Mutations in a minibinder against a bacterial SnoaL-like domain protein

The site on this bacterial SnoaL-like domain-containing protein posed a problem of mixed chemistry. Aromatic and aliphatic side chains lay among polar and charged ones across helices, strands and loops, so a binder had to cover greasy surface without stranding polar groups. All structures and binding outcomes here are computed predictions, not measurements.

Target sequence: MSTAATDEAAVRELHRGFIDANKVGDVAFLKAHMVPGDKLIWDNLNKSVYIGLDHICRLWEYLRYVSGGVPAQVEVWDEQVHVVGDLAWVHAMMRFQADFGPVGKVDMPSRETEIWQRIDGEWKMVHFHCSIHEPEGAEGGL

Starting 65-residue minibinder: MLTDEQRKKILDLLMQVPDDPEERERRFDAVDEATGGYLAEDPDLRQFVFLFRRALANRDRERAR

Folding the sequences together gives this model.
Amino acid sequence: MSTAATDEAAVRELHRGFIDANKVGDVAFLKAHMVPGDKLIWDNLNKSVYIGLDHICRLWEYLRYVSGGVPAQVEVWDEQVHVVGDLAWVHAMMRFQADFGPVGKVDMPSRETEIWQRIDGEWKMVHFHCSIHEPEGAEGGL
Amino acid sequence: MLTDEQRKKILDLLMQVPDDPEERERRFDAVDEATGGYLAEDPDLRQFVFLFRRALANRDRERAR
Repeated sequence: MSTAATDEAAVRELHRGFIDANKVGDVAFLKAHMVPGDKLIWDNLNKSVYIGLDHICRLWEYLRYVSGGVPAQVEVWDEQVHVVGDLAWVHAMMRFQADFGPVGKVDMPSRETEIWQRIDGEWKMVHFHCSIHEPEGAEGGL
Repeated sequence: MLTDEQRKKILDLLMQVPDDPEERERRFDAVDEATGGYLAEDPDLRQFVFLFRRALANRDRERAR
């Protein structure tokens, strides 16, 4: 039986799987759980927009390559999951830390939103957004 | 479009960038020339190389502080 509570648990599990995939650049997870083709809209932490599953998969492959396979450290907190019928969204605070070889170490406090859609009985991510979060109001905010 | 092997070769060359900014720019020019202008051939790799160079510039700025 699919209920709001059951669906919330499923999306929360997928969100946690996505965070784990992001640590290691697990492109197989993206191919399994993201909507195929250009319906996927991905606003990445690097300030670039990737429209289409193949393009974000290429980015993750390249990032995995330049990191030498060293996993990123990803902390998430204040996770919220909301489900309405066949749509769900996730919001979380995030801290992304990685070592990108010659580029060096990065430490990026951020916030992220995921939109999931149930398509043919399966939840697929259709939108990802991540942006820098500076809790102390860097730049003054105005 | 570049092949997977050509992309890997370019990524390997990027992993060997020197710390000196002038030498690094010569290296990037050499990589582009050696691959027949990969920036025109593979948009995803072109974007990644741009991001990589930007990140190196940011690293240099942070180190100068």

Each variant was made from the current lead, the best design up to that point. Mutated residues always belong to the binder.

The first variant combined R7M and K8L in helix 1 with L51S and L56M in helix 3. R7 and K8 had rested on target Y62 and Y65 respectively, L51 on target N46, and L56 on target P102 and V103. The prediction placed the variant far below the starting design. No reliable binding arrangement emerged, and the blame could not be assigned to any one mutation.

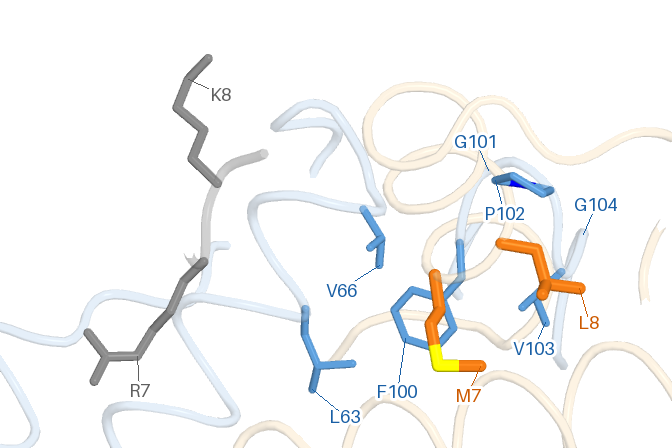
R7M and K8L overlaid on the earlier pose, with old side chains gray, new ones orange, and target residues including V66, F100 and P102 blue. Dashes in these pictures mark polar contacts in a single prediction; a bond that most other predictions lack is treated as absent in the text.

L11W replaced a helix 1 leucine that lay against target Y62 and Y65. Next to the current lead, this variant was predicted to bind far worse. It had no dependable placement on the target, perhaps because tryptophan was too bulky for the space beside the tyrosines.

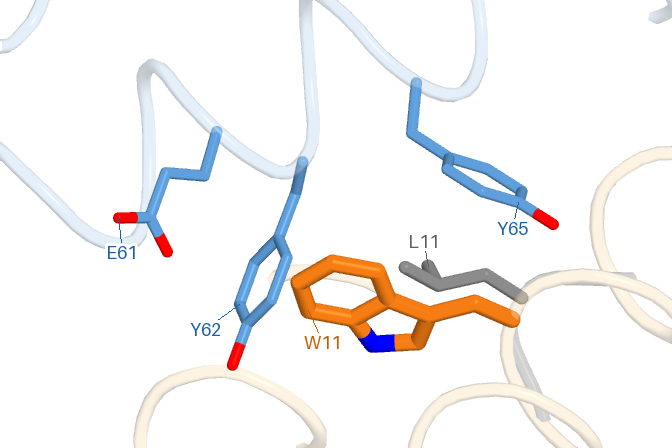
L11W overlaid on the earlier pose, with target E61, Y62 and Y65.

L14E changed a helix 1 leucine that only grazed target P102. Applied to the current lead, it strongly disfavored predicted binding, and the bound arrangement became uncertain. So slight a contact did not explain the loss; the leucine may have supported the binder's own fold.

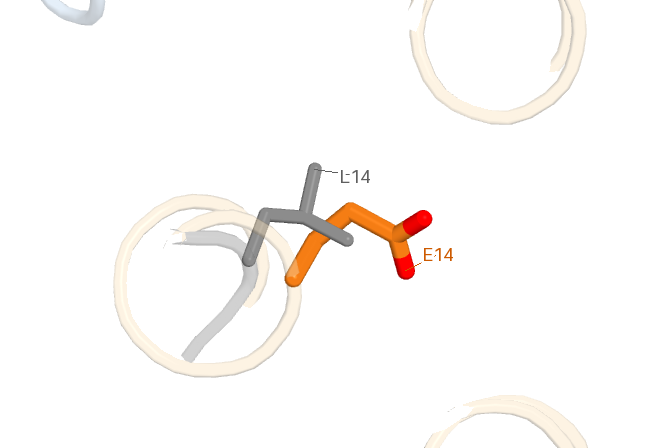
L14E overlaid on the earlier pose, with no target residue near enough to draw.

F48Y added a hydroxyl to a helix 3 ring nestled among target L59, Y62, L63 and V66. The variant was modelled as a much weaker binder than the current lead and could not be placed reliably. Burying a hydroxyl in this nonpolar patch probably cost its hydration without supplying a hydrogen-bond partner.

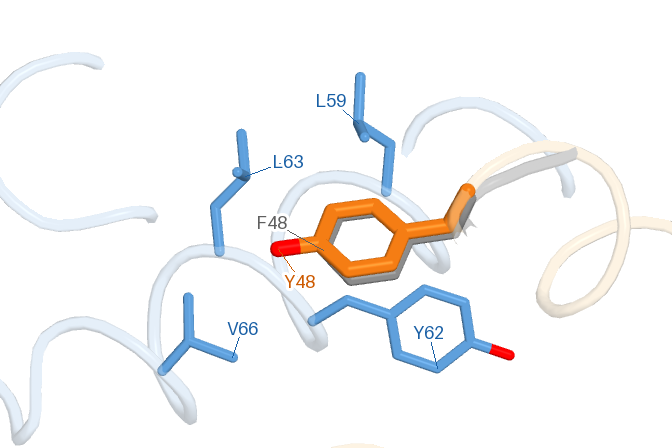
F48Y with target L59, Y62, L63 and V66.

D4Q, D12H, L56E and R59L came together. In helix 1, D4 had formed a salt bridge with target R58, and D12 a hydrogen bond to target Y65. In helix 3, L56 had covered target P102 and V103, and R59 had hydrogen-bonded to the P102 backbone. Modelling put the variant far below the current lead, with no trustworthy complex. Either the removal of polar links or the new charge beside a nonpolar loop could have been responsible.

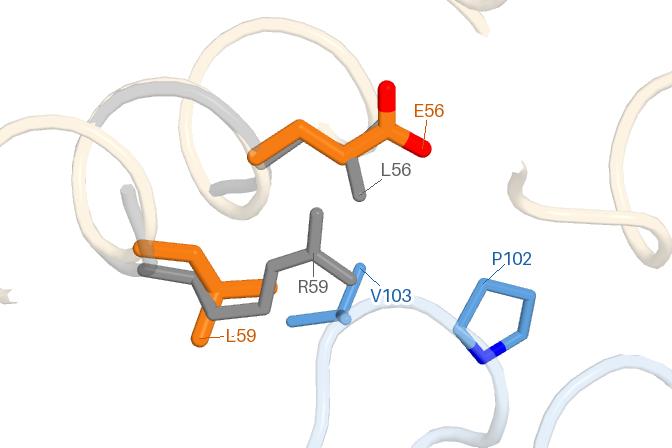
L56E and R59L overlaid on the earlier pose, with target P102 and V103.

F52I replaced a helix 3 ring that contacted target V66, P102 and V103. Compared with the current lead, the variant was expected to bind much worse. Its position was unresolved, but the shorter, branched isoleucine plausibly could not span the same surface.

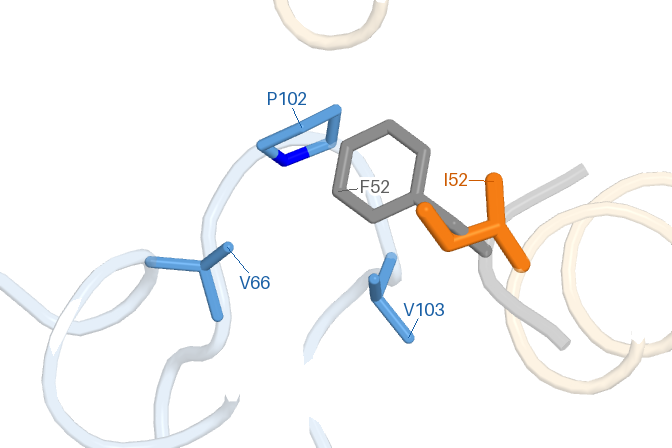
F52I with target V66, P102 and V103.

Q47P altered a helix 3 glutamine that hydrogen-bonded to target S48 and leaned on target Y50. In the model, it disfavored binding. Proline only brushed target N46, Y50 and L59, the binder shifted, and binder D4 lost its salt bridge to target R58. Proline lacks glutamine's hydrogen-bonding side chain and may also have strained the helix.

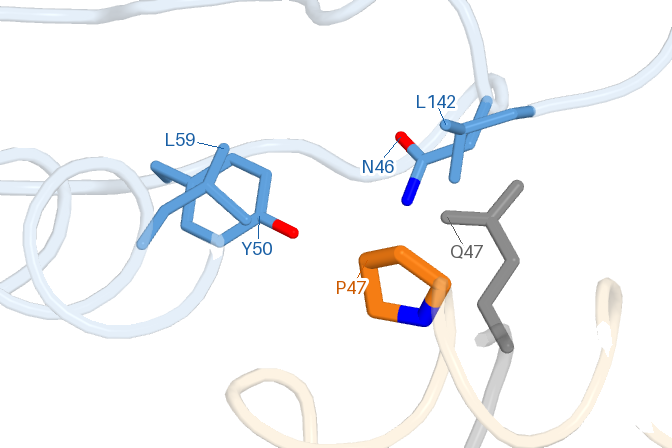
Q47P with the old binder overlaid on the new pose, near target N46, Y50 and L59.

L14R returned to the helix 1 leucine at the fringe of target P102. This variant was predicted to be a far weaker binder than the current lead, without a settled position. Since both charges fared badly here, loss of the nonpolar side chain seemed a likelier cause than the sign of the charge.

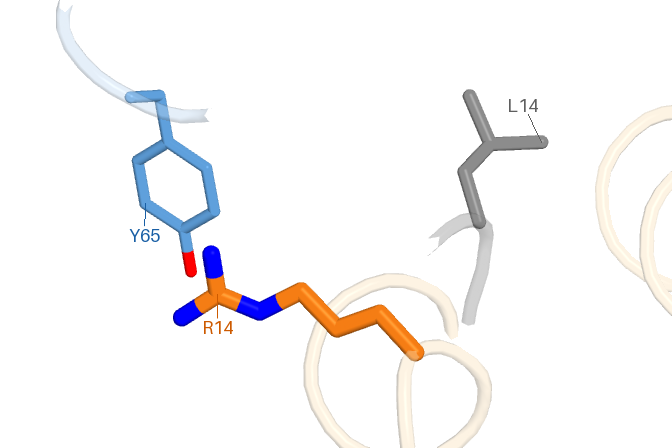
L14R overlaid on the earlier pose, with target Y65.

V17A and Q47F changed a loop valine touching target P102 and the helix 3 glutamine beside target S48 and Y50. The calculation ranked the pair above the current lead, and both were carried forward. A17 touched target V103, while F47 lay against target N44, L45, N46 and L59. The binder shifted, its D4 trading the salt bridge with target R58 for a hydrogen bond to target Y62. The ring's broader packing plausibly helped, although neither mutation was tested alone.

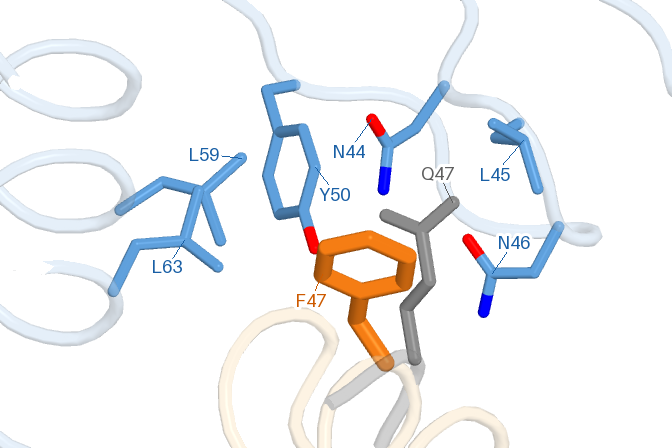
Q47F with the old binder overlaid on the new pose, near target N44, L45, N46 and L59.

The next variant carried M15Q, P43I, L56G and R59K. M15 in helix 1 had contacted target V66, F100 and V103, and the backbone of loop residue P43 had hydrogen-bonded to target S48 and Y50. L56 and R59 had held target V103 and P102 respectively. Next to the current lead, the variant was predicted to bind better, and all four mutations were kept. Q15 hydrogen-bonded to the backbone of target V66 and F100, I43 stayed on target Y50, G56 barely reached target V103, and K59 preserved the bond to target P102. Satisfying backbone groups with glutamine may have contributed, but its share was not isolated.

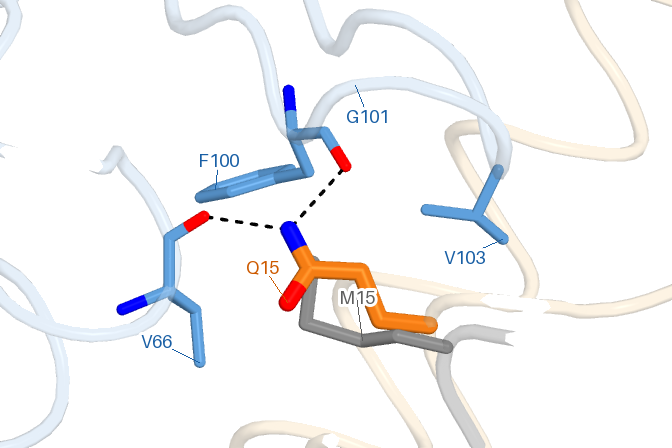
M15Q with target V66, F100, G101 and V103.

L11F, Q15L, R54Q and A55K were then combined. L11 and Q15 had both met target V66, with Q15 also bonding to target F100. In helix 3, R54 had touched target M108 and paired with target E134, while A55 sat against target V103, G104 and K105. Together the mutations heavily disfavored modelled binding and left no credible complex. Crowding at binder positions 11 and 55, or lost polar links at 15 and 54, could have explained this.

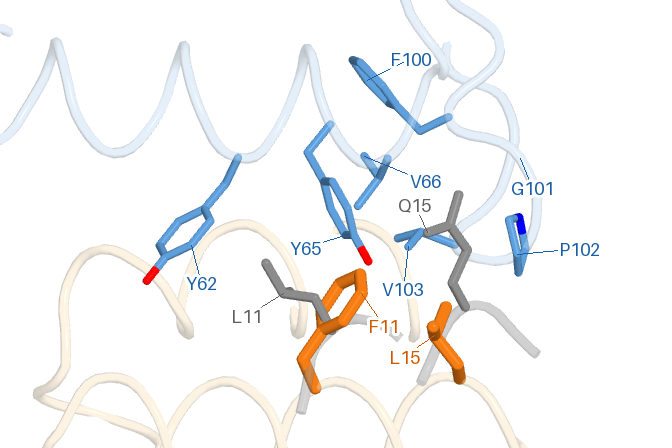
Q15L and L11F with target residues including Y62, V66 and F100.

R7K, Q15M, F50S and K59R followed. R7 had hydrogen-bonded to target Y62, and Q15 and K59 to the target backbone, while F50 in helix 3 covered target L45, N46 and I132. In predicted binding the variant was about the same as the current lead, which was retained. K7 still touched target Y62 without the hydrogen bond, M15 met target V66 and V103, S50 skimmed target N46, and R59 bonded to target P102. The thinner contacts did not explain the even result, and opposing effects may have cancelled.

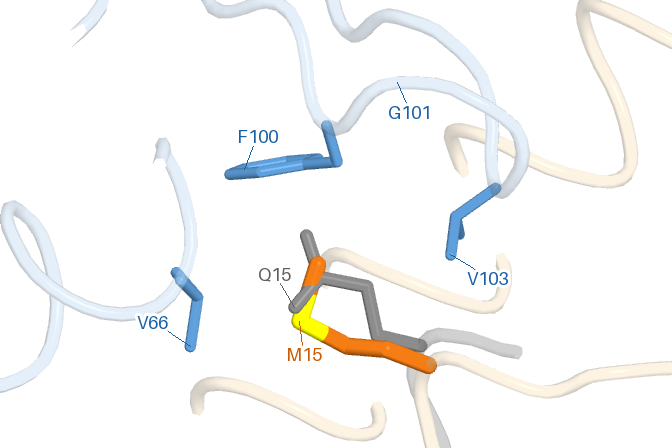
Q15M with target V66, F100, G101 and V103.

Another variant joined D4S, L11I, D44E and N58G. D4 had hydrogen-bonded to target Y62, and L11 had touched target V66. In helix 3, D44 had engaged target H55, R58 and Y62, and N58 the backbone of target K105. The prediction placed it far below the current lead. S4 and G58 made no lasting contact, I11 moved to target P102, and E44 kept the salt bridge to target R58 but lost the bond to H55. Binder Q15 also lost bonds to the target backbone, suggesting a cumulative loss of anchors.

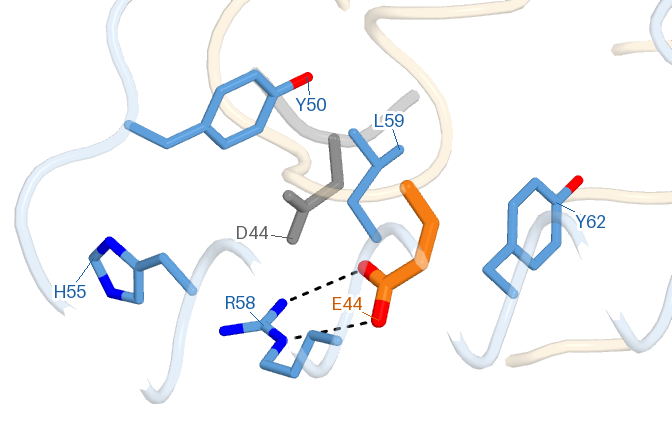
D44E with target Y50, H55, R58, L59 and Y62.

D44Y alone replaced the aspartate that hydrogen-bonded to target H55, formed a salt bridge with R58 and touched Y62. Against the current lead, the variant was computed to bind better, and it became the new lead. Y44 still hydrogen-bonded to target H55 and packed against target Y50, H55, R58, L59 and Y62. Filling this space with a ring apparently outweighed the lost salt bridge.

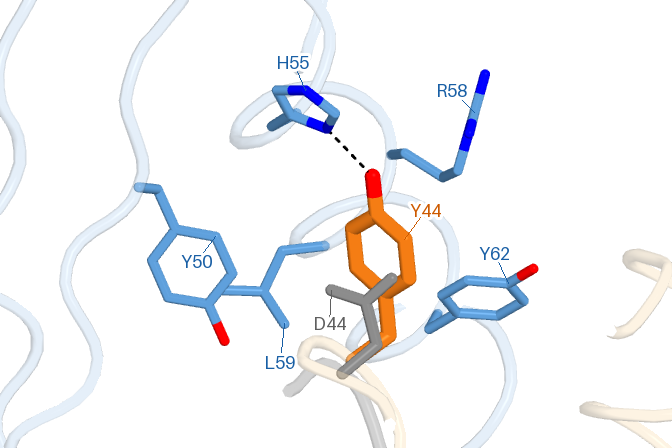
D44Y with target Y50, H55, R58, L59 and Y62.

E22A and Y44D changed a helix 2 glutamate with no persistent target contact and the tyrosine lodged beside target H55. Applied to the current lead, the pair disfavored predicted binding. A22 stayed off the target, and D44 regained the salt bridge to target R58 but gave up Y50 and L59. This fitted a preference for the ring over the charge.

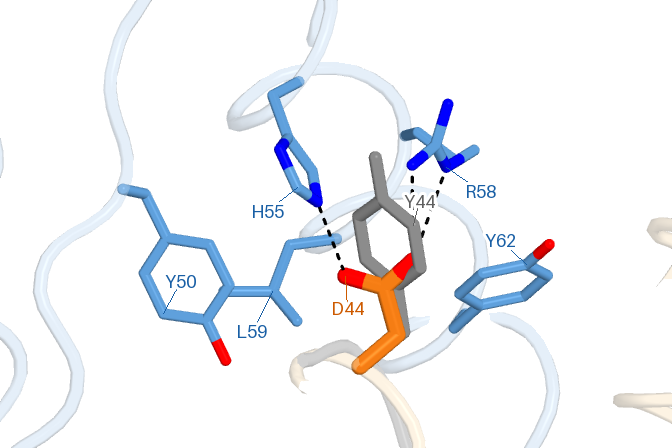
Y44D with target Y50, H55, R58, L59 and Y62.

R7K by itself changed the helix 1 arginine that lay on and hydrogen-bonded to target Y62, near the like-charged target R58. The variant was modelled as a far weaker binder than the current lead, with no reliable placement. Lysine lacks arginine's flat guanidinium group, yet the same mutation had appeared in a neutral combination before Y44 was installed. Its cost therefore seemed to depend on the surrounding sequence.

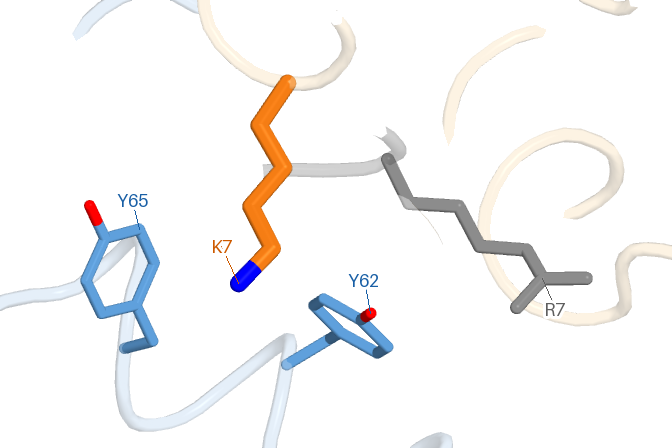
R7K with target Y62 and Y65.

Y38K and Y44D replaced a loop tyrosine without stable target contact and the tyrosine spanning target Y50, H55, R58, L59 and Y62. Modelling put the pair far below the current lead and gave no convincing complex. Y44D had been less damaging alongside E22A, so Y38K probably added harm, possibly through the binder's fold.

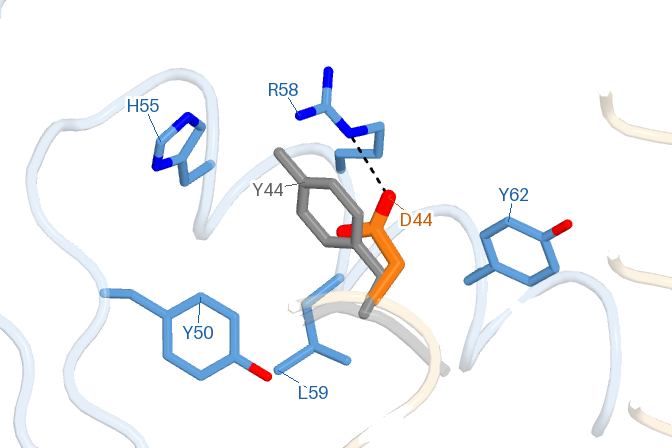
Y44D shown among target Y50, H55, R58, L59 and Y62.

F47I exchanged the helix 3 ring resting on target N46 and L59. Next to the current lead, the variant was expected to bind far worse. I47 touched the same residues, but binder F48 lost target L59 and binder Q15 lost its bond to target F100. The ring's shape may have seated the wider interface in a way that isoleucine could not.

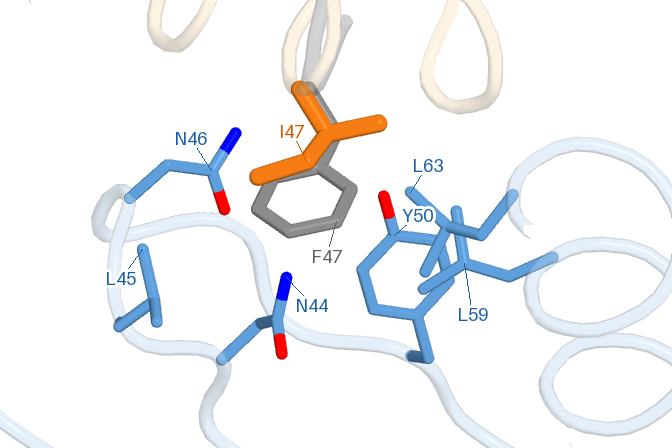
F47I with target residues including N46, Y50 and L59.

A17G, F47W, R54K and G56F were made together. A17 had grazed target V103, F47 had met target N46 and L59, R54 had engaged target M108 and E134, and G56 had shared a backbone hydrogen bond with target V103. The set strongly disfavored computed binding. W47 only brushed target Y50, and the other new residues held no consistent contact. Oversized rings at binder positions 47 or 56 may have displaced the binder, though the effects could not be separated.

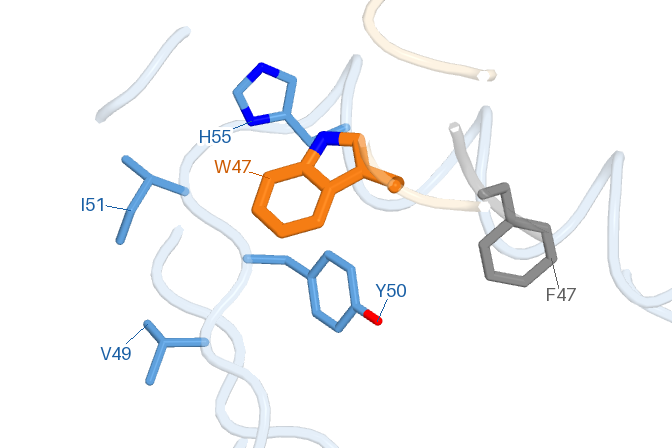
F47W with the old binder overlaid on the new pose, near target V49, Y50, I51 and H55.

The best design overall was the lead produced by D44Y, which also carried M15Q, V17A, P43I, Q47F, L56G and R59K. It was predicted to bind far better than the start, with a confidently modelled interface.

Final sequence: MLTDEQRKKILDLLQQAPDDPEERERRFDAVDEATGGYLAEDIYLRFFVFLFRRAGANKDRERAR

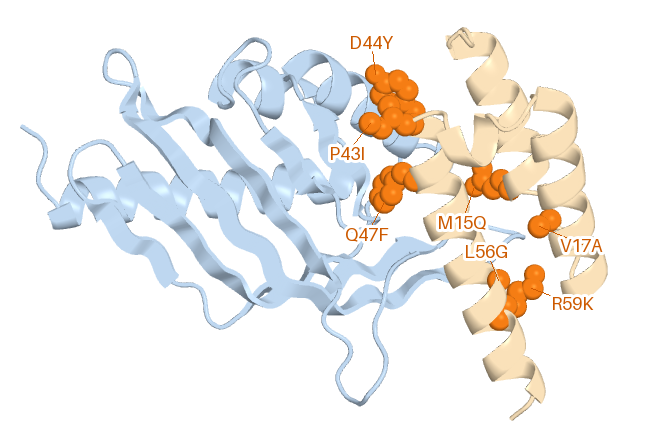
The final complex, with the target pale blue, the binder pale orange and side chains differing from the start as orange spheres.

The predictions favored a binder with closely fitted aromatic side chains along helix 3. Tyrosine suited position 44, combining broad packing with a hydrogen bond to target H55. Phenylalanine suited position 47 against target N46 and L59, position 48 against target L59, Y62, L63 and V66, and position 52 against target V66, F100 and V103. In helix 1, the predictions favored leucine at 11 and 14 and, in the final background, arginine at 7. Polar links from binder Q15, N58 and K59 to the target backbone, and from binder R54 to target E134, accompanied this core, as did small residues at 55 and 56, though these positions were changed only in combinations.

The predictions argued against a hydroxyl at binder position 48, isoleucine at 47 or 52, proline at 47, tryptophan at 11, either charge at 14, and trading the ring at 44 for a salt bridge.